Biochemist: The target is a restriction endonuclease type IV Mrr domain-containing protein from Acidianus, possibly just one domain of it.

Target sequence: MKINDLTRIIEDLGFHIERIENIERGIRIFIKENFYIDIIEENNEWILYYVRKVECKNLHLIREKIKKRNQEILNRGYITGIYFLSNSCNIVVVKKLKNGKDEKLWDEYFNMIKIADLVT

Starting nanobody: QVQLQESGGGLVQPGGSLRLSCAASGFTFDDYGMSWVRQAPGEGREWVSYIISSSGRTYYARSVKGRFTIARDNVKNTLYLLMDSLKSDDTAVYYCARDDIFNTPYDDPDHWGQGTQVTVSS

The two are predicted to dock like this:
């Protein structure tokens, strides 16, 4: 799937793209609904990131929810954590995909959105 | 114990409309996202629509976008699927599912309801 196809899918699902930035070996797509996604190509793999700001006062609750589900999340190939980025607290979900499964790219981001919803 | 019960399926002509309902009990409905999934005879499961728990944002498969509407009533603990402009390709058993992001084609359907049959035939 080309990057233009991904942006079309995002908009067709009712999300609003705020801006797109080039990053090292990939792109970052900012979504007005308070999250961004990164697509990085490395060694014939896609590295997918989902990043959403969260209230720092909620971190202990979020950490407990991650802890309850973490083995299940890891078993499906996702890594989920809390990171301090750009002076804010963020939930981050990461997945690696083998290149050549382009039609599954949005399905993976959809699962990452659902993981973030589950733990926040 | 988590329970999900679908209803509202039936036989309808192409271009027709149906409203599916899913009554939920045994868990805090507001805390969970909810999905509709369908399975046509001889085919794998296909996700249809998803509604998240916190914002009410909705997501649709491309095959149903613009024709189907997912909705939830957190007071009645009920999930809905409003289906318009039905096509023969929409014929399937429709299942309501609590947001288990790890539903795979191989998962046991114990986390899903019994399903409701939708048949679109002229």
């Amino acid at each position: 799937m080309k990057i233009n196809d991904l942006t079309r899918i995002i908009e067709d699902l009712g999300f609003h793209i705020e801006r797109i930035e080039n990053i090292e070996r990939g792109i970052r797509i900012f979504i007005k609904e308070n999250f961004y996604i990164d697509i990085i190509e490395e060694n014939n793999e896609w590295i997918l990131y989902y990043v959403r700001k969260v209230e720092c006062k909620n971190l202990h609750l979020i950490r407990e929810k991650i802890k309850k589900r973490n083995q299940e999340i890891l078993n499906r190939g996702y890594i989920t954590g809390i990171y301090f980025l750009s002076n804010s607290c963020n939930i981050v979900v990461v997945k690696k995909l083998k290149n050549g499964k382009d039609e599954k790219l949005w399905d993976e981001y959809f699962n990452m959105i659902k993981i973030a919803d589950l733990v926040t | 114990q988590v329970q999900l019960q679908e209803s509202g399926g039936g036989l309808v002509q192409p271009g027709g409309s149906l409203r599916l309902s899913c009554a939920a009990s045994g868990f805090t409905f507001d805390d969970y996202g909810m999905s509709w999934v369908r399975q046509a005879p001889g085919e794998g499961r296909e996700w249809v629509s998803y509604i998240i728990s916190s914002s009410g944002r909705t997501y649709y498969a491309r095959s149903v976008k613009g024709r189907f509407t997912i909705a939830r009533d957190n007071v009645k603990n009920t999930l809905y699927l409003l289906m318009d402009s039905l096509k023969s390709d929409d014929t399937a058993v429709y299942y309501c599912a609590r947001d288990d992001i790890f539903n795979t084609p191989y998962d046991d359907p114990d986390h899903w309801g019994q399903g409701t049959q939708v048949t679109v035939s002229s």

How does the nanobody sit on it?

Structural biologist: It has no reliable predicted placement. All structures and binding changes here are computed rather than measured, reflecting how a structure prediction model rates each variant's interface. Numbering runs sequentially along each chain, without an antibody scheme. We compare each candidate with the reference, the best design so far.

Biochemist: What happens with I101→L and Y106→R, both in the nanobody's CDR3?

Structural biologist: The pair is predicted to improve binding and becomes the reference. A defined pose appears, with L101 against target E72, K114, I115 and L118 and its backbone hydrogen-bonded to K114. Binder R106 lies against target W106 and forms a salt bridge with target D107. Leucine plausibly suits the greasy helical patch, and arginine the aromatic and acidic one, but neither earns the credit alone.

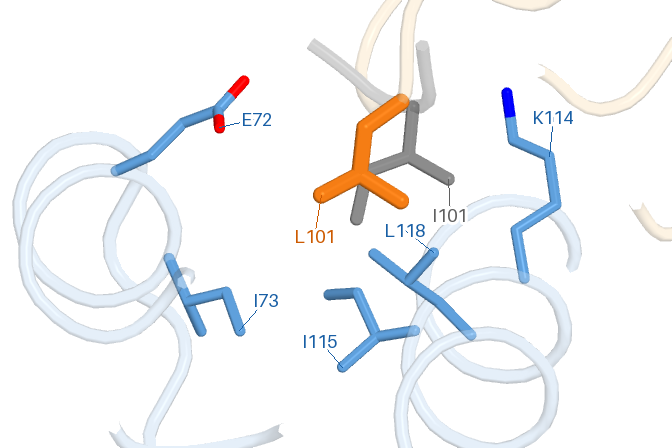
I101→L near target E72, K114, I115 and L118, with the old side chain gray, the new one orange and target residues blue. In every panel, a dashed line is a polar contact in that particular model; the text follows the consensus of the predictions, so the two can differ.

Biochemist: And P105→R, in the same loop?

Structural biologist: Predicted binding is about unchanged, so proline stays. It rests on target W106 and F110, whereas arginine only grazes target D107. Binder residues 102 to 104 lose hydrogen bonds, while binder Y50 gains contact with target F110, perhaps compensating.

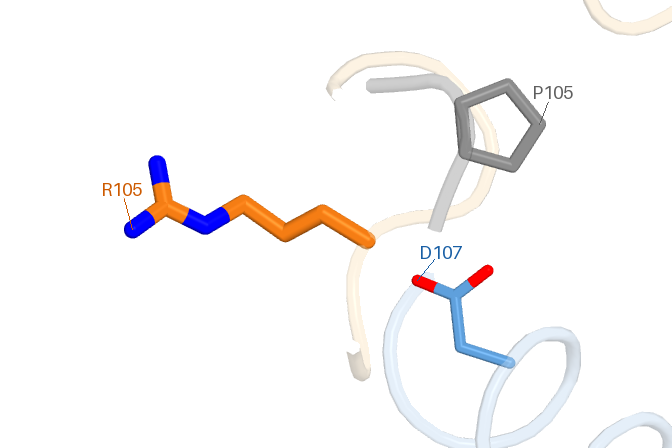
P105→R near target D107, with the old binder laid onto the new pose.

Biochemist: What about Y50→R in CDR2 together with L101→Y?

Structural biologist: The calculation strongly disfavors them. In the reference, Y50 touches target K114 and L101 occupies the patch around I115 and L118; this candidate cannot be placed reliably. A positive charge beside K114 or an oversized ring at 101 could be responsible.

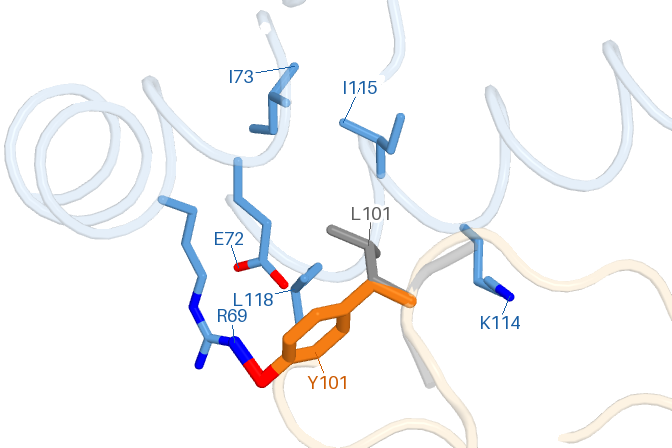
L101→Y among target E72, K114, I115 and L118.

Biochemist: How does the CDR2 charge reversal R57→E fare?

Structural biologist: It is predicted to impair binding severely. Binder R57 forms a salt bridge with target D117, despite lying near the positive target R52. With glutamate, no dependable pose remains. I infer that pairing with D117 matters more than relieving repulsion from R52.

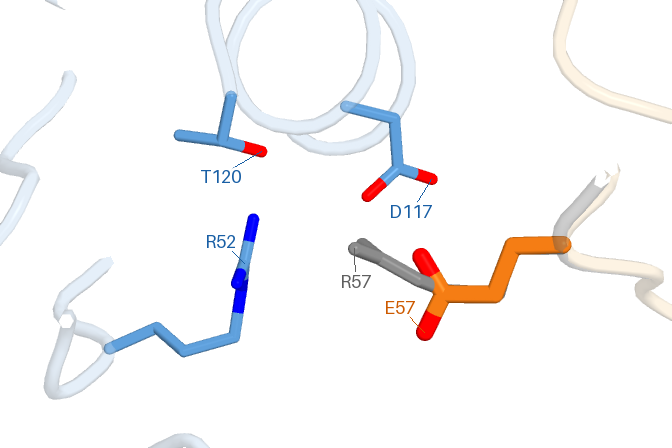
R57→E near target R52, D117 and T120, with the variant laid onto the earlier design's pose.

Biochemist: Suppose CDR2 takes Y50→W and Y59→E?

Structural biologist: That combination is heavily disfavored by the calculation. Binder Y59 lies against target F15, I113 and D117 and hydrogen-bonds to D117, while Y50 meets target K114. The candidate has no trustworthy placement. Glutamate may repel D117, or tryptophan may crowd the site; their effects cannot be separated.

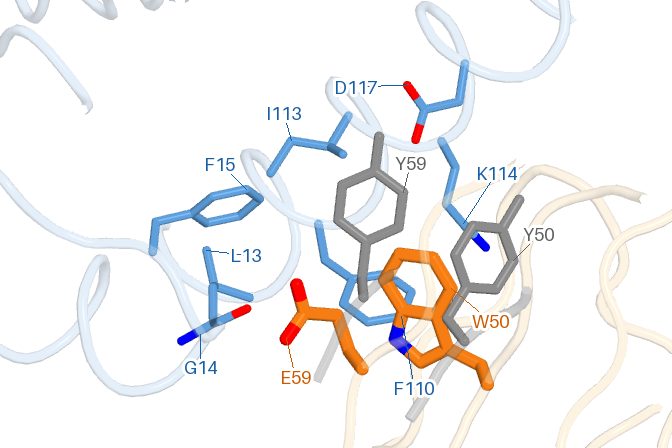
Y59→E and Y50→W with target F15, F110, I113, K114 and D117.

Biochemist: And Y50→S by itself?

Structural biologist: The calculation shows little preference, and the reference keeps tyrosine. Serine gives up the contact with target K114 and only brushes F110, and binder D99 loses its salt bridge to K114. Meanwhile binder I52 settles against K114 and binder R57 against target D117, which may offset those losses.

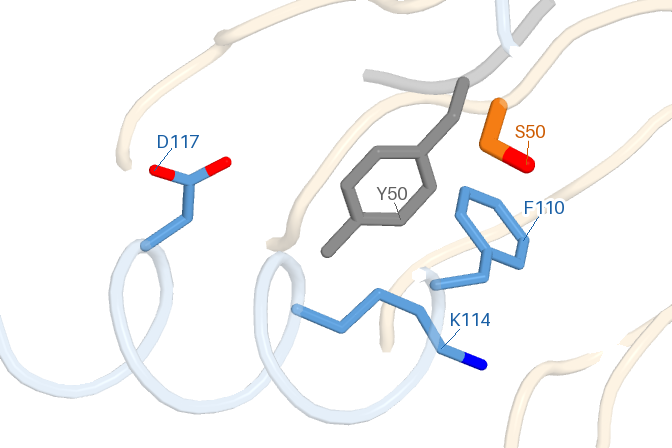
Y50→S beside target F110, K114 and D117.

Biochemist: Back in CDR3, what does N103→F do?

Structural biologist: It leaves predicted binding much the same and is not kept. Either residue hydrogen-bonds to target K114 through its own backbone, which probably explains the tolerance. Nearby, binder F102 and T104 lose hydrogen bonds at no evident net cost.

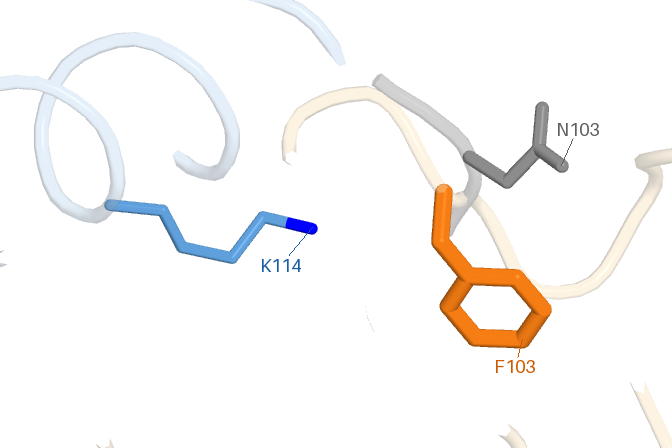
N103→F beside target K114.

Biochemist: What about its neighbor, T104→I?

Structural biologist: This replacement is favored by the calculation and joins the reference. Threonine touches target W106, D107 and F110 and hydrogen-bonds to that aspartate; isoleucine retains only the packing against D107. Those local contacts don't explain the gain. Elsewhere, binder Y50 gains packing with target F110 and binder R57 with target D117, so the nanobody may seat better overall, although its F102 loses a backbone hydrogen bond.

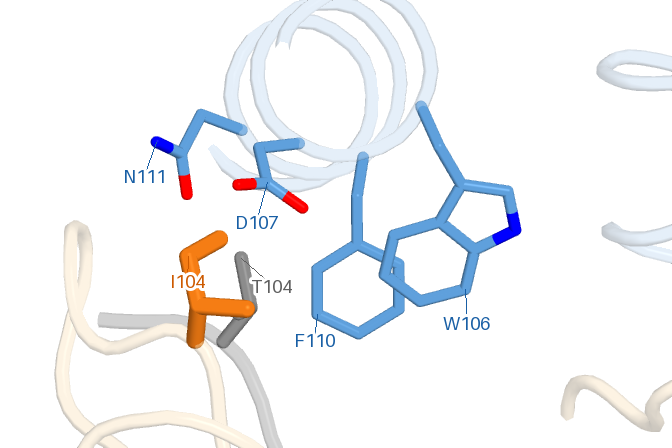
T104→I with target W106, D107, F110 and N111.

Biochemist: Does I52→L in CDR2 make a difference?

Structural biologist: It is predicted to impair binding. Both isomers lean on target D117, so the contacts offer no explanation. Isoleucine branches closer to the backbone and might support the local shape better, but that is conjecture.

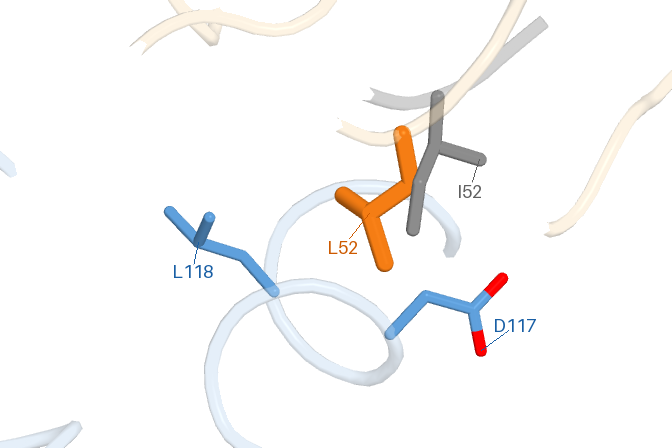
I52→L near target D117 and L118.

Biochemist: And I52→L combined with I104→T?

Structural biologist: The calculation disfavors the pair. Binder residue 52 still touches target D117, and threonine recovers its hydrogen bond to target D107 and its contacts with W106 and F110. The result agrees with the separate comparisons at both positions: restoring a hydrogen bond need not improve an interface.

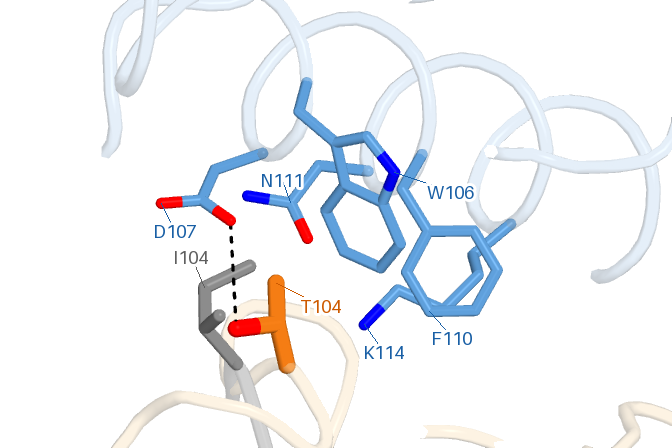
I104→T with target W106, D107, F110 and K114.

Biochemist: What comes of L101→S?

Structural biologist: Serine is predicted to impair binding. Leucine nestles against target K114, I115 and L118, while serine scarcely reaches K114 and L118. A small polar group probably leaves this hydrophobic patch poorly covered. The binder's framework also loses contacts, including the salt bridge from its K65 to target E33.

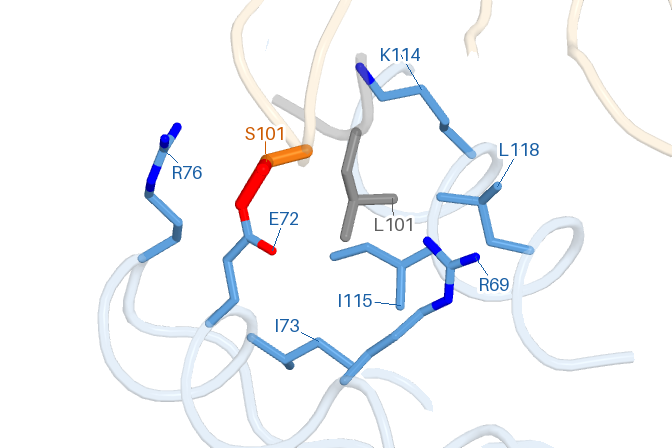
L101→S among target E72, K114, I115 and L118.

Biochemist: How about I104→T with R106→H?

Structural biologist: Together they are disfavored by the calculation. Binder residue 104 still touches target D107. Histidine makes a hydrogen bond to that aspartate in place of arginine's salt bridge, and loses contact with target W106. A shorter, mostly neutral side chain may fit less well, but the return to threonine could account for the decline by itself.

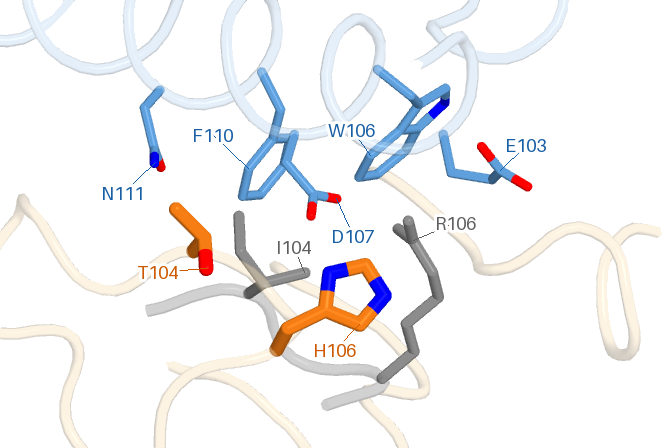
I104→T and R106→H near target W106, D107 and F110.

Biochemist: What does a charge do, with L101→K?

Structural biologist: The calculation disfavors it. Lysine forms a salt bridge with target E72 but approaches the positive R69, and gives up leucine's packing against target K114, I115 and L118. Binder F102 also loses contact with target Y78. The ion pair apparently cannot repay the lost nonpolar fit.

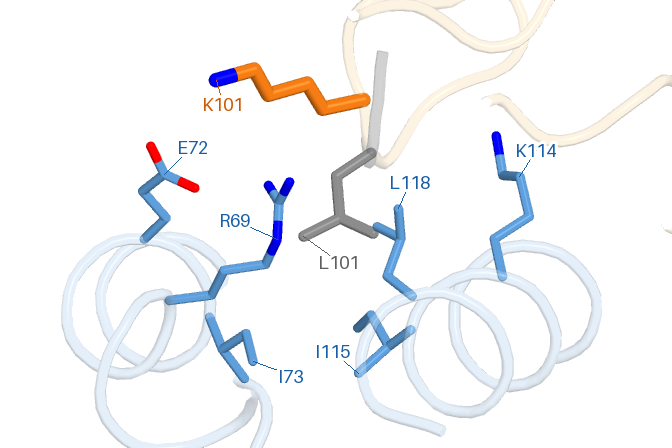
L101→K near target R69, E72, I115 and L118.

Biochemist: And R57→F alongside I104→T?

Structural biologist: They are predicted to impair binding greatly. The reference has R57 paired with target D117 and I104 against target D107, whereas the candidate has no credible pose. Phenylalanine cannot make the salt bridge, which fits the glutamate result at 57, though threonine may share the blame.

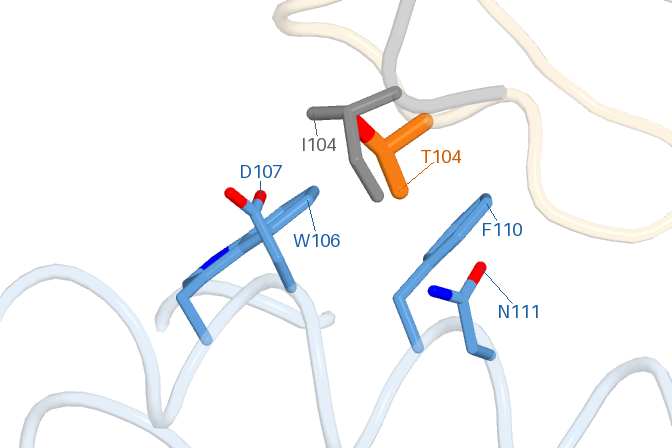
I104→T beside target W106, D107, F110 and N111.

Biochemist: What happens with Y59→R?

Structural biologist: It is strongly favored by the calculation and becomes the reference. Arginine keeps tyrosine's contact with target F15, drops I113, and exchanges the hydrogen bond to D117 for a salt bridge, despite the nearby target R52. Binder Y50 now hydrogen-bonds to D117, binder I52 reaches target L118, and framework R62 makes a backbone-to-backbone hydrogen bond with target D12. This polar network plausibly outweighs the framework contacts lost at target L13 and H16.

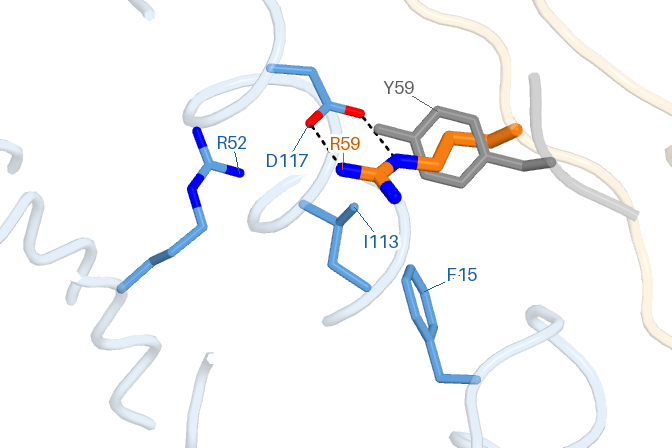
Y59→R with target F15, R52, I113 and D117.

Biochemist: On that reference, how does Y50→Q fare?

Structural biologist: Glutamine is predicted to impair binding sharply. Tyrosine lies against target F110 and K114 and bonds to D117; glutamine merely skims the first two. Binder R59 also shifts its contacts and loses its D117 salt bridge. Since serine is tolerated at 50 in the earlier reference, tyrosine's importance seems to depend on its surroundings, perhaps because it now supports R59.

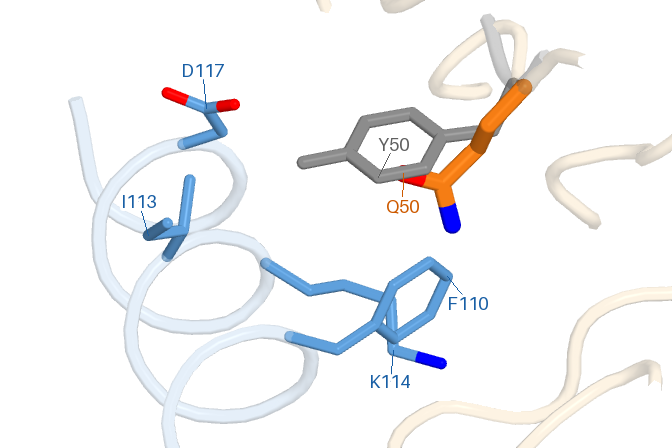
Y50→Q near target F110, I113, K114 and D117.

Biochemist: What about R59→Y with F102→H in CDR3?

Structural biologist: This candidate is strongly disfavored by the calculation. Binder F102 touches target E72, I73, R76, Y78 and I115, while histidine retains only R76. Tyrosine at 59 returns to a hydrogen bond with target D117, and binder Y50 and R62 lose their hydrogen bonds to target D117 and D12. Undoing arginine is already expected to cost a lot, so histidine's share is uncertain.

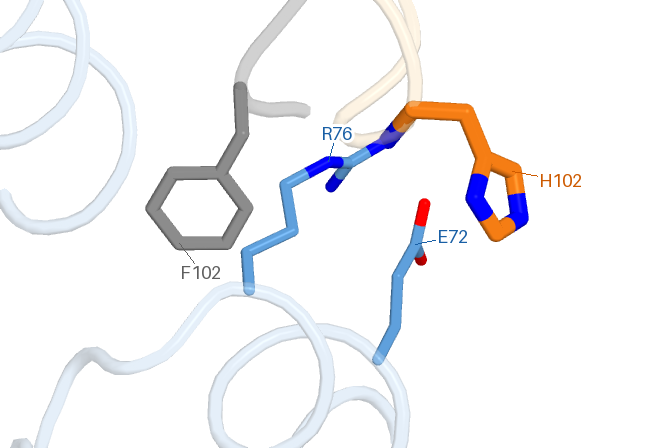
F102→H near target E72 and R76, with the old binder laid onto the new pose.

Biochemist: Which design comes out best overall?

Structural biologist: The one carrying Y59→R, I101→L, T104→I and Y106→R. Together these are predicted to improve binding greatly over the start, and the interface is modelled with confidence.

Its sequence: QVQLQESGGGLVQPGGSLRLSCAASGFTFDDYGMSWVRQAPGEGREWVSYIISSSGRTRYARSVKGRFTIARDNVKNTLYLLMDSLKSDDTAVYYCARDDLFNIPRDDPDHWGQGTQVTVSS

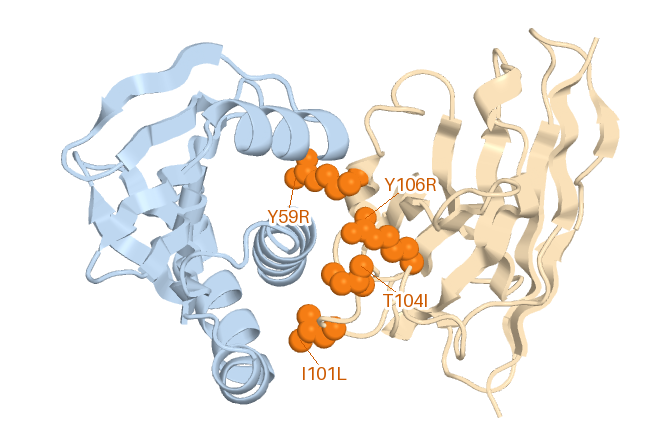
The whole final complex, with the target pale blue, the binder pale orange and side chains that differ from the start as orange spheres.

Biochemist: So what does this target want from a binder?

Structural biologist: The predictions favor surrounding target D117 with positive charges and hydrogen-bond donors from CDR2: arginines at 57 and 59, accompanied by tyrosine at 50, with isoleucine packing at 52.

In CDR3, they favor nonpolar side chains against the target's helices: leucine at 101 by target L118 and isoleucine at 104 by target D107 and F110. Phenylalanine at 102 fits among target I73, Y78 and I115, and arginine at 106 meets target W106 and D107, though neither is examined alone. Target K114 is held by binder D99 and the backbone at 103, where the side chain seems to matter little. Framework R62 and K65 add salt bridges to target E11, D12 and E33.

The predictions argue against removing the positive charge at binder 57 or 59, putting serine or lysine at 101, using leucine at 52, or placing glutamine at 50 once R59 is present. They favor a new hydrogen bond or salt bridge most when the neighboring contacts support it.